# Nanobody design against a GIY-YIG domain-containing protein from Actinomycetes

Target sequence: MTAPAGTVGTVYLIHFDRPYRHAAHYTGWTVDLDTRLAEHAAGRGARLLAVVQAAGIGWRLARTWPGTRSRERQIKKQGGASRFCPLCGVRPHAT

Starting nanobody, numbered sequentially along the chain: QVQLVESGGGLVQPGRSLRLSCAASGYTYIIGKMAWYRQAPGKQRELVASISTLGRADYADSVKGRFTISRDNGKNTVYLQMNSLKPEDTAVYYCNVRFTDYWGQGTQVTVSS

Predicted structure:
Amino acid sequence: MTAPAGTVGTVYLIHFDRPYRHAAHYTGWTVDLDTRLAEHAAGRGARLLAVVQAAGIGWRLARTWPGTRSRERQIKKQGGASRFCPLCGVRPHAT
Amino acid sequence: QVQLVESGGGLVQPGRSLRLSCAASGYTYIIGKMAWYRQAPGKQRELVASISTLGRADYADSVKGRFTISRDNGKNTVYLQMNSLKPEDTAVYYCNVRFTDYWGQGTQVTVSS
Repeated sequence: MTAPAGTVGTVYLIHFDRPYRHAAHYTGWTVDLDTRLAEHAAGRGARLLAVVQAAGIGWRLARTWPGTRSRERQIKKQGGASRFCPLCGVRPHAT
Repeated sequence: QVQLVESGGGLVQPGRSLRLSCAASGYTYIIGKMAWYRQAPGKQRELVASISTLGRADYADSVKGRFTISRDNGKNTVYLQMNSLKPEDTAVYYCNVRFTDYWGQGTQVTVSS
């Protein structure tokens, strides 16, 4: 079952520790981030994340925005997720 | 698949501190809400502290002000800082990824004079 239209939830951006093929990020939306990320950790809810995990690539939550599914669609349409990602270009040993 | 390993338990005198760690292996990132539970002999397992994905912490009343849960997502580790330990804190402490069956094997904490 899906949340009603207009429900405010969380848009989230996941950064891959290294790219899988041409993908370096995953964008999603949820009303319950804790539960959704537990699903992803179990290999459920997103095929891209499941294959990224199977390839031995770590991933981490990079950013969240409050919003509806409409906000998620806007962010996906803009492309260039690296422009929104605070983890892209960050040196591993930054002070 | 996530495997959890607790460490940092031990025997300490009342009033002392211990810091527990829960490290994930298999994948490099601890995901979602994490919790510490404890179970003393003959008692039911009880929730001690939890920390949401975004860092909001909640505590059982019996440990508020003494225990602090934190996470370091860069190290895939969750911590429980236990200050002002009391004999009633004696238990096996377990970490858990909330809403999953992912549990550690536990680490013993004994507070005794």

All structures and binding effects described here were computed, and none were measured.

## Round 1

The p.Ser52Asn variant was predicted to be a worse binder than the starting design. The swap replaced a small hydroxyl side chain in CDR2 with a larger amide. Neither version could be placed on the target with confidence, so no contacts explained the difference, and the starting sequence remained the working design.

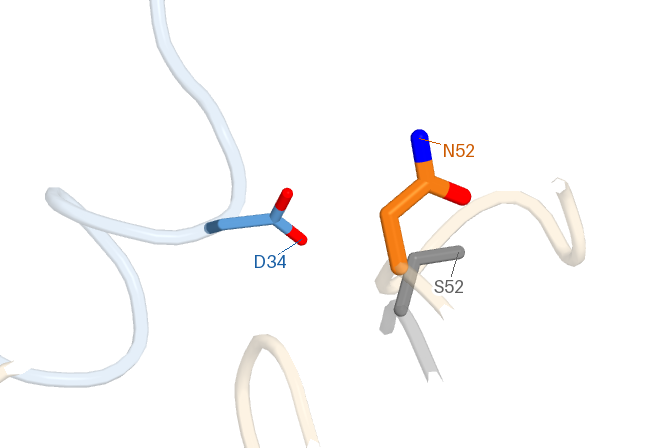
The p.Ser52Asn swap near target Asp34, with the old side chain in gray, the new one in orange and target residues in blue. Throughout, dashed lines are the polar contacts of just the one model drawn; a bond that most other predictions lack is treated as absent in the text.

## Round 2

With p.Gly32Tyr/p.Leu54Ser, the binder's predicted hold on the target loosened. The pair added an aromatic ring to CDR1 and removed a hydrophobic side chain from CDR2. There was still no reliable pose to interpret, and both swaps were dropped.

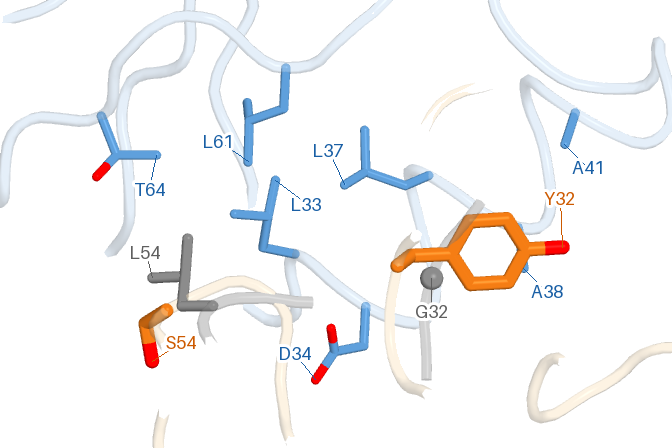
The p.Gly32Tyr/p.Leu54Ser swaps with target Leu33, Asp34, Leu37 and Thr64.

## Round 3

Once p.Lys33Tyr was introduced, the binder was expected to bind more loosely. This CDR1 swap traded a flexible, positively charged side chain for a neutral ring. The binding geometry remained uncertain, leaving the cause unknown, and the lysine was kept.

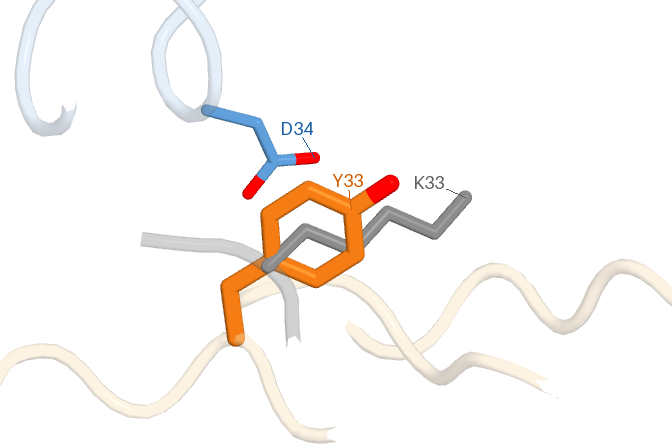
The p.Lys33Tyr swap with target Asp34.

## Round 4

After p.Ile30Ser, the binder was predicted to bind far more tightly, and this became the working design. A confident pose appeared for the first time. In CDR1, binder Ser30 rested against target Arg60 and Leu61 and hydrogen-bonded to the backbone of Leu61, on a target strand. A small polar side chain probably suited this spot because it could approach the backbone closely, whereas isoleucine was bulkier and had no group to form that bond.

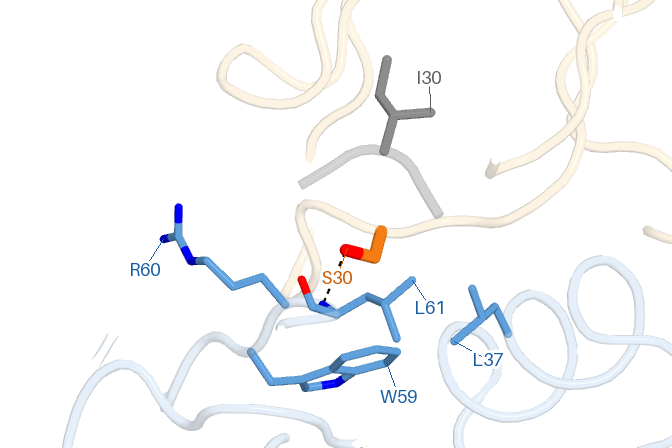
The p.Ile30Ser swap with target Trp59, Arg60 and Leu61, the old binder overlaid on the new pose.

## Round 5

Carrying p.Ser30Ile/p.Ile31Leu, the binder was greatly impaired in predicted binding relative to the working design. Binder Ser30 had bonded to the target strand, while its neighbor Ile31 had only grazed target Leu37, Ala38 and Ala41. The variant had no dependable pose and was discarded. Restoring isoleucine at position 30 was probably enough to explain this, given round 4.

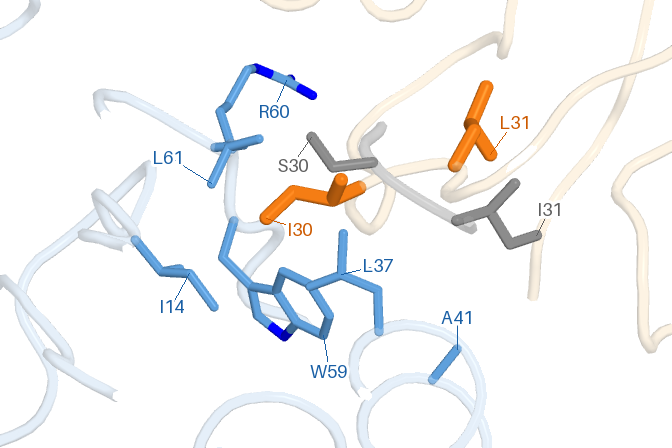
The p.Ser30Ile/p.Ile31Leu swaps with target Leu37, Ala41, Trp59, Arg60 and Leu61.

## Round 6

The p.Gly32Tyr/p.Leu54Gly variant was modelled as a far worse binder than the working design. Binder Gly32 had lightly touched target Asp34 and Leu37, and binder Leu54 had packed against target Leu33. No confident placement survived, and the pair was dropped. Tyrosine may have crowded the target helix, while glycine removed a hydrophobic contact, but the two effects could not be separated.

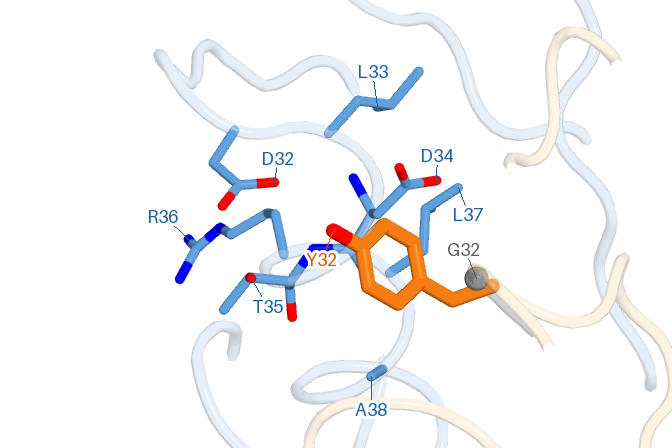
The p.Gly32Tyr swap near target Leu33, Asp34 and Leu37, the variant overlaid on the earlier pose.

## Round 7

With p.Gly32Tyr/p.Phe99Leu, the predicted hold loosened sharply. Binder Phe99, in CDR3, had made only slight contact with target Thr35, yet the variant could no longer be positioned reliably. The swap shared with round 6 cast suspicion on the tyrosine, although the smaller side chain at position 99 may also have mattered. Neither was kept.

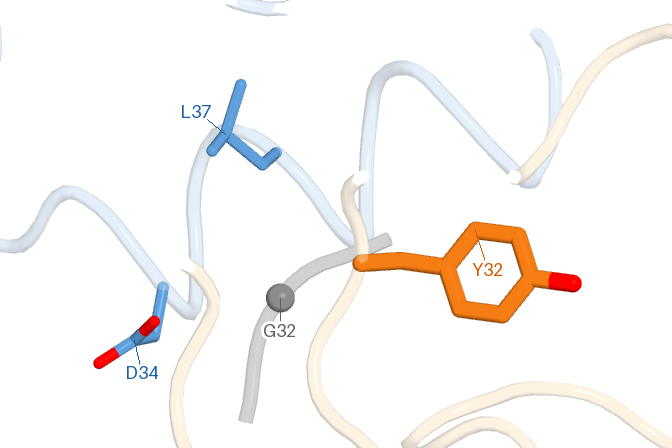
The p.Gly32Tyr swap with target Asp34 and Leu37.

## Round 8

Once p.Ser30Asn/p.Ile31Phe was introduced, the binder was expected to bind more loosely, and the pair was set aside. Binder Asn30 kept the serine's contacts and added a backbone-to-backbone hydrogen bond with target Trp59. Binder Phe31 brushed only target Leu37.

Nearby, binder Tyr27 and Thr28 lost their hydrogen bonds to the backbone of target Trp59, and Thr28 came away from target Ala41. Asparagine thus seemed able to fill serine's role, but one or both larger side chains apparently disturbed the preceding stretch of CDR1.

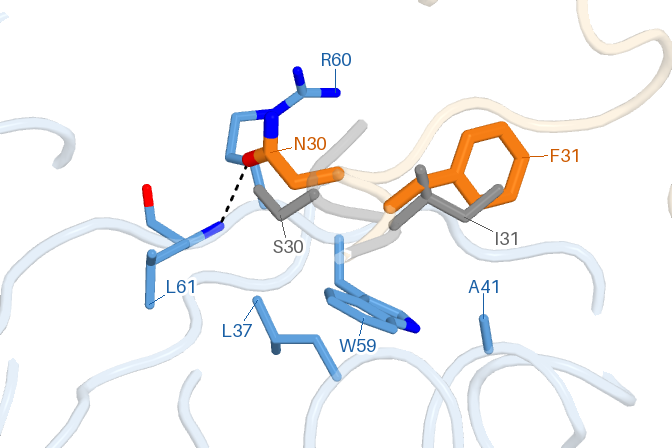
The p.Ser30Asn/p.Ile31Phe swaps with target Leu37, Trp59, Arg60 and Leu61.

## Round 9

After p.Tyr29Glu, the binder was predicted to bind far more loosely. Binder Tyr29 had lain against target Arg60 and formed a backbone-to-backbone hydrogen bond with target Trp59. Glutamate might have paired with the arginine, but no reliable pose emerged. This suggested that aromatic packing mattered more here than an opposite charge, and the tyrosine stayed.

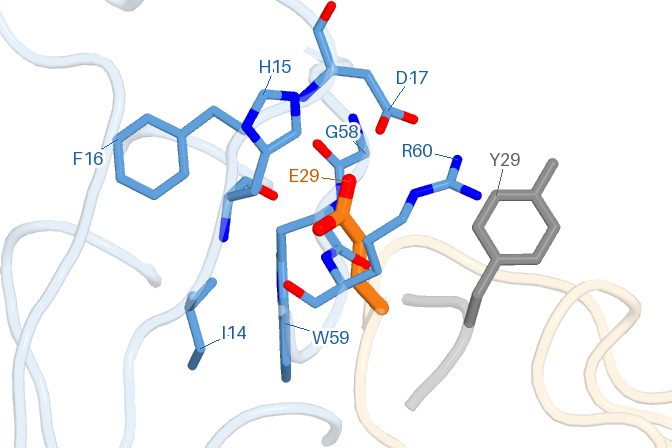
The p.Tyr29Glu swap near target Asp17, Trp59 and Arg60, the variant overlaid on the earlier pose.

## Round 10

Carrying p.Tyr27Gly/p.Arg98Leu, the binder was strongly impaired in computed binding, so the working design stood. Binder Tyr27 had packed against target Gln53 and Gly56 and bonded to the backbone of Trp59, while Arg98 in CDR3 had grazed target Ala38. Neither replacement made a lasting contact, and the pose shifted.

Binder Tyr29 and Ser30 now packed against target Trp59, and binder Thr53 against target Leu33. However, binder Thr28 and Tyr29 lost their hydrogen bonds to target Trp59, and Thr28 left target Ala41. The new packing apparently could not compensate for the lost contacts.

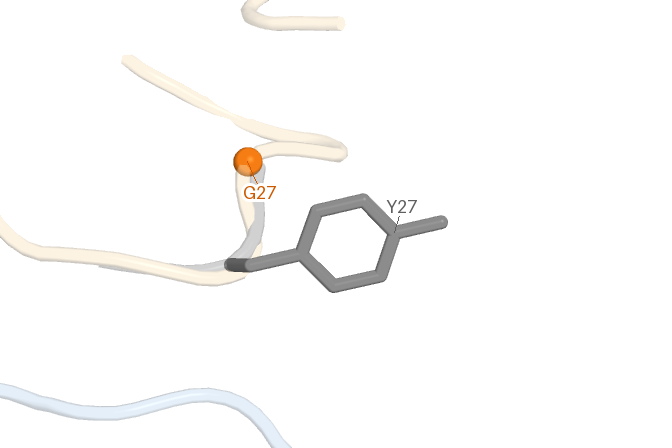
The p.Tyr27Gly swap, the old binder overlaid on the new pose, with no target residue close enough to draw.

## Round 11

The p.Tyr29Trp/p.Thr53Val variant was predicted to be a better binder and became the working design. Binder Trp29 packed against target Ala41 and Trp59, where tyrosine had leaned on target Arg60. In CDR2, Val53 gave up threonine's side-chain hydrogen bond to target Asp34 but kept the backbone one, and extended its packing from target Leu37 to Leu33 and Leu61.

CDR1 also rearranged. Binder Tyr27 lost its contacts, Thr28 and Ser30 formed backbone-to-backbone bonds with target Trp59, and the backbone of binder Lys33 bonded to target Asp34. Both swaps plausibly improved hydrophobic fit, though neither was tested alone.

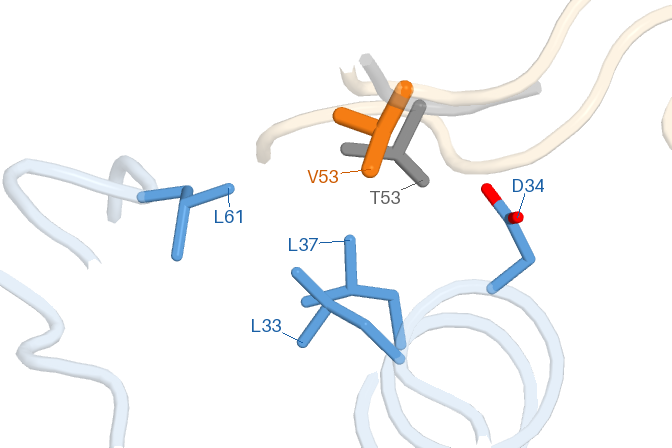
The p.Thr53Val swap with target Leu33, Asp34, Leu37 and Leu61.

## Round 12

With p.Val53Leu, the predicted hold loosened greatly, and valine was retained. Binder Leu53 kept the backbone bond to target Asp34 and the contact with Leu61 but lost target Leu33 and Leu37. Binder Ser30 gained some packing against target Trp59. Shape seemed to matter as well as hydrophobicity: valine and threonine, both short and branched near the backbone, had contacted target Leu37, while the longer leucine did not.

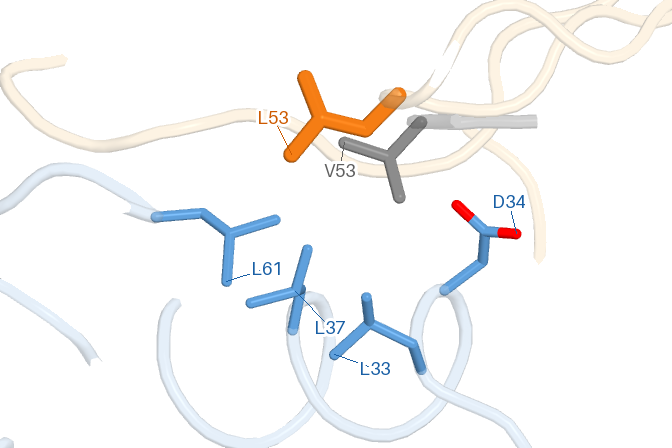
The p.Val53Leu swap with target Leu33, Asp34, Leu37 and Leu61.

## Round 13

Once p.Ser30Phe/p.Gly32Glu was introduced, the binder was expected to bind much more loosely. It had no trustworthy pose and was discarded. Phenylalanine removed the hydroxyl that had bonded to the backbone of target Leu61, and glutamate put a negative charge where glycine had sat beside target Asp34. Crowding, a lost bond or charge repulsion could each have contributed.

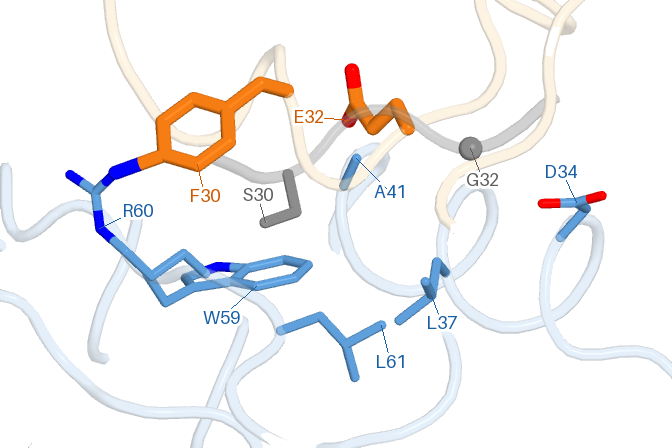
The p.Ser30Phe/p.Gly32Glu swaps with target Asp34, Leu37, Trp59, Arg60 and Leu61.

## Round 14

After p.Trp29Tyr/p.Val53Arg, the binder was predicted to bind far more loosely, and both swaps were dropped. Binder Trp29 and Val53 had both packed against hydrophobic target residues, and without them the pose became uncertain. Tyr29 had supported a pose earlier, so arginine was the likelier cause. Its long, charged side chain would suit the target's three leucines poorly, even with Asp34 nearby.

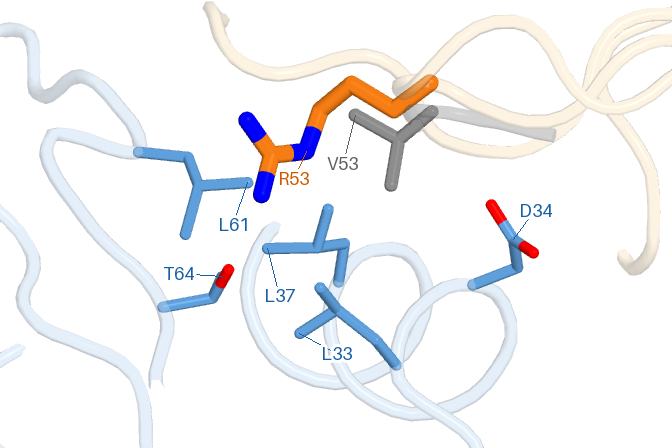
The p.Val53Arg swap near target Leu33, Asp34, Leu37 and Leu61, the variant overlaid on the earlier pose.

## Round 15

Carrying p.Ser30Ile/p.Lys33His, the binder was heavily impaired in predicted binding and was not taken forward. Binder Ser30 had anchored CDR1 to the target strand, and binder Lys33 had packed against target Asp34 and bonded to it through its backbone. As in every design with Ile30, no confident pose was found. Losing a positive charge near the aspartate may have added to the effect.

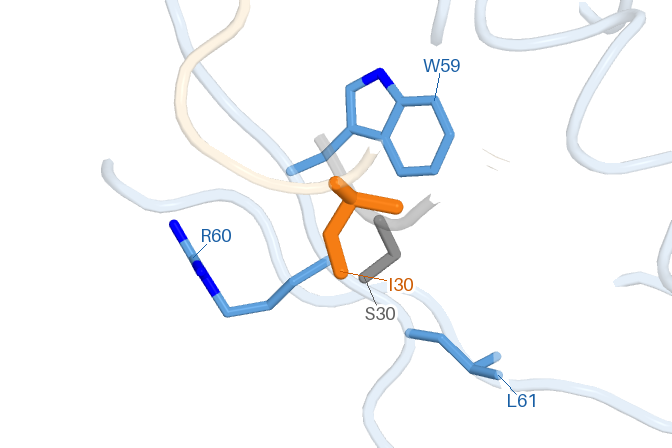
The p.Ser30Ile swap with target Trp59, Arg60 and Leu61.

## Round 16

The p.Trp29Gln/p.Ser30Phe variant was computed to be a far worse binder than the working design, which was kept. Binder Gln29 contacted target Gln53 instead of Ala41 and Trp59. Binder Phe30 packed against target Leu37 and Trp59 but made neither of serine's hydrogen bonds.

Binder Phe99 gained contact with target Ala38, while binder Thr28 and Lys33 lost their backbone bonds to target Trp59 and Asp34, respectively. As in round 10, fresh packing seemed a poor substitute for hydrogen bonds along the strand.

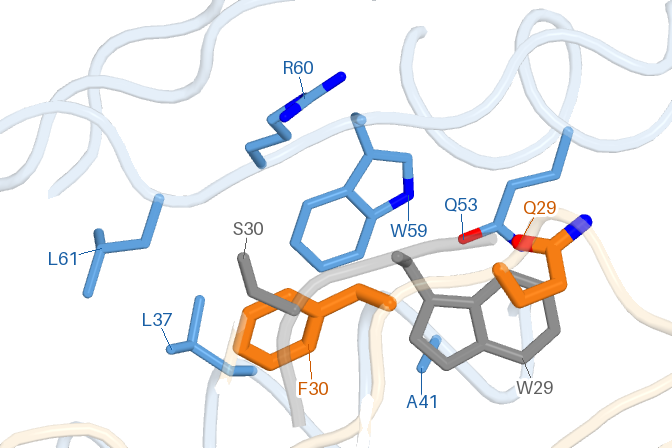
The p.Trp29Gln/p.Ser30Phe swaps with target Leu37, Ala41, Gln53, Trp59 and Leu61.

## Round 17

With p.Tyr27Val/p.Ser52Arg, the predicted hold tightened, and the variant became the working design. Binder position 27 had no steady target contact before or after. Binder Arg52 packed against target Asp34, which serine had only grazed. Its reach and positive charge plausibly suited the aspartate, although no salt bridge was identified and a contribution from the valine could not be excluded.

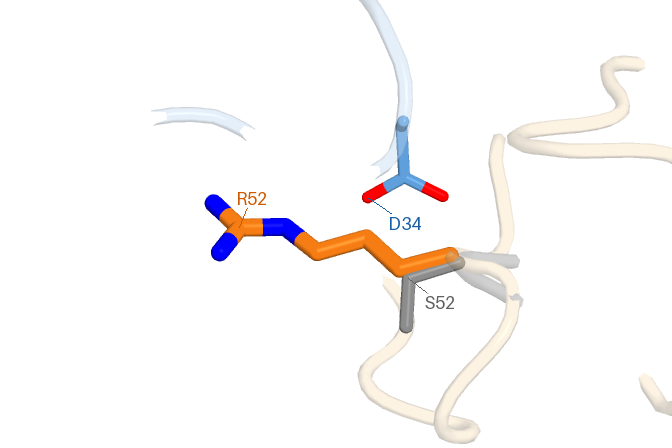
The p.Ser52Arg swap with target Asp34.

## Round 18

Once p.Gly32Tyr/p.Phe99Tyr was introduced, the binder was expected to bind far more loosely, and the pair was dropped. Binder Phe99 had by now been packing against target Asp34 and Thr35, with binder Gly32 still just touching Asp34 and Leu37. The variant had no reliable pose. Crowding at position 32 was again plausible, but the added hydroxyl at position 99 could also have interfered.

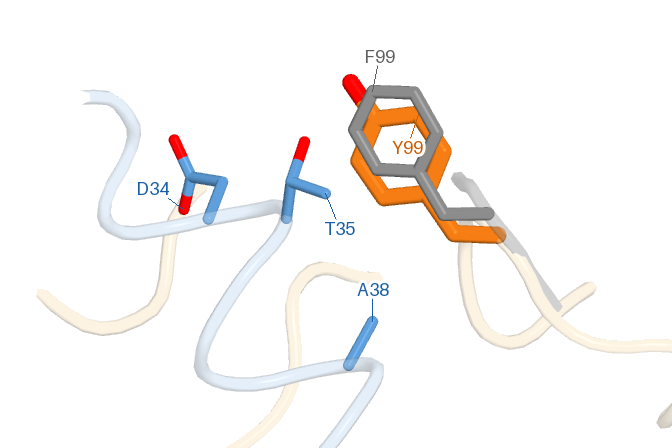
The p.Phe99Tyr swap with target Asp34, Thr35 and Ala38.

## Final design

The best design came from round 17 and carried p.Tyr27Val/p.Tyr29Trp/p.Ile30Ser/p.Ser52Arg/p.Thr53Val. It had a confidently modelled interface and was predicted to bind far better than the starting nanobody.

Final sequence: QVQLVESGGGLVQPGRSLRLSCAASGVTWSIGKMAWYRQAPGKQRELVASIRVLGRADYADSVKGRFTISRDNGKNTVYLQMNSLKPEDTAVYYCNVRFTDYWGQGTQVTVSS

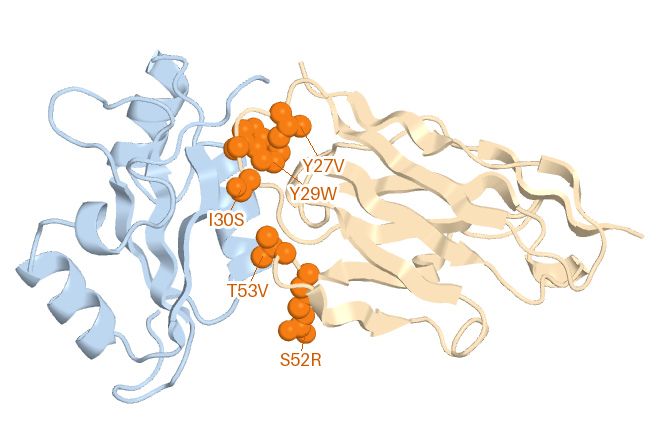
The final complex, with the target in pale blue, the binder in pale orange and side chains that differ from the start as orange spheres.

## What the target wants from a binder

The predictions favored a CDR1 that hydrogen-bonded along the target strand from Trp59 to Leu61, through binder Thr28 and Ser30. The clearest preference was for a small polar side chain at position 30, ideally serine. A large aromatic was favored at position 29, where tryptophan packed against target Ala41 and Trp59.

In CDR2, the predictions favored a compact, branched residue at position 53, with valine contacting target Leu33, Leu37 and Leu61. Binder Leu54 extended this packing to target Leu33 and Thr64. Target Asp34 was surrounded by binder Lys33, Arg52 and Phe99 and bonded to the backbones of binder residues 33 and 53, suggesting that positive side chains nearby and accessible backbone groups suited it.

Single swaps argued against isoleucine at binder position 30, glutamate at 29 and leucine at 53. Paired swaps also cast doubt on phenylalanine at 30 and arginine at 53. Every variant that replaced binder Gly32 fared worse, so the predictions favored keeping glycine beside the target helix, although that position was never changed alone.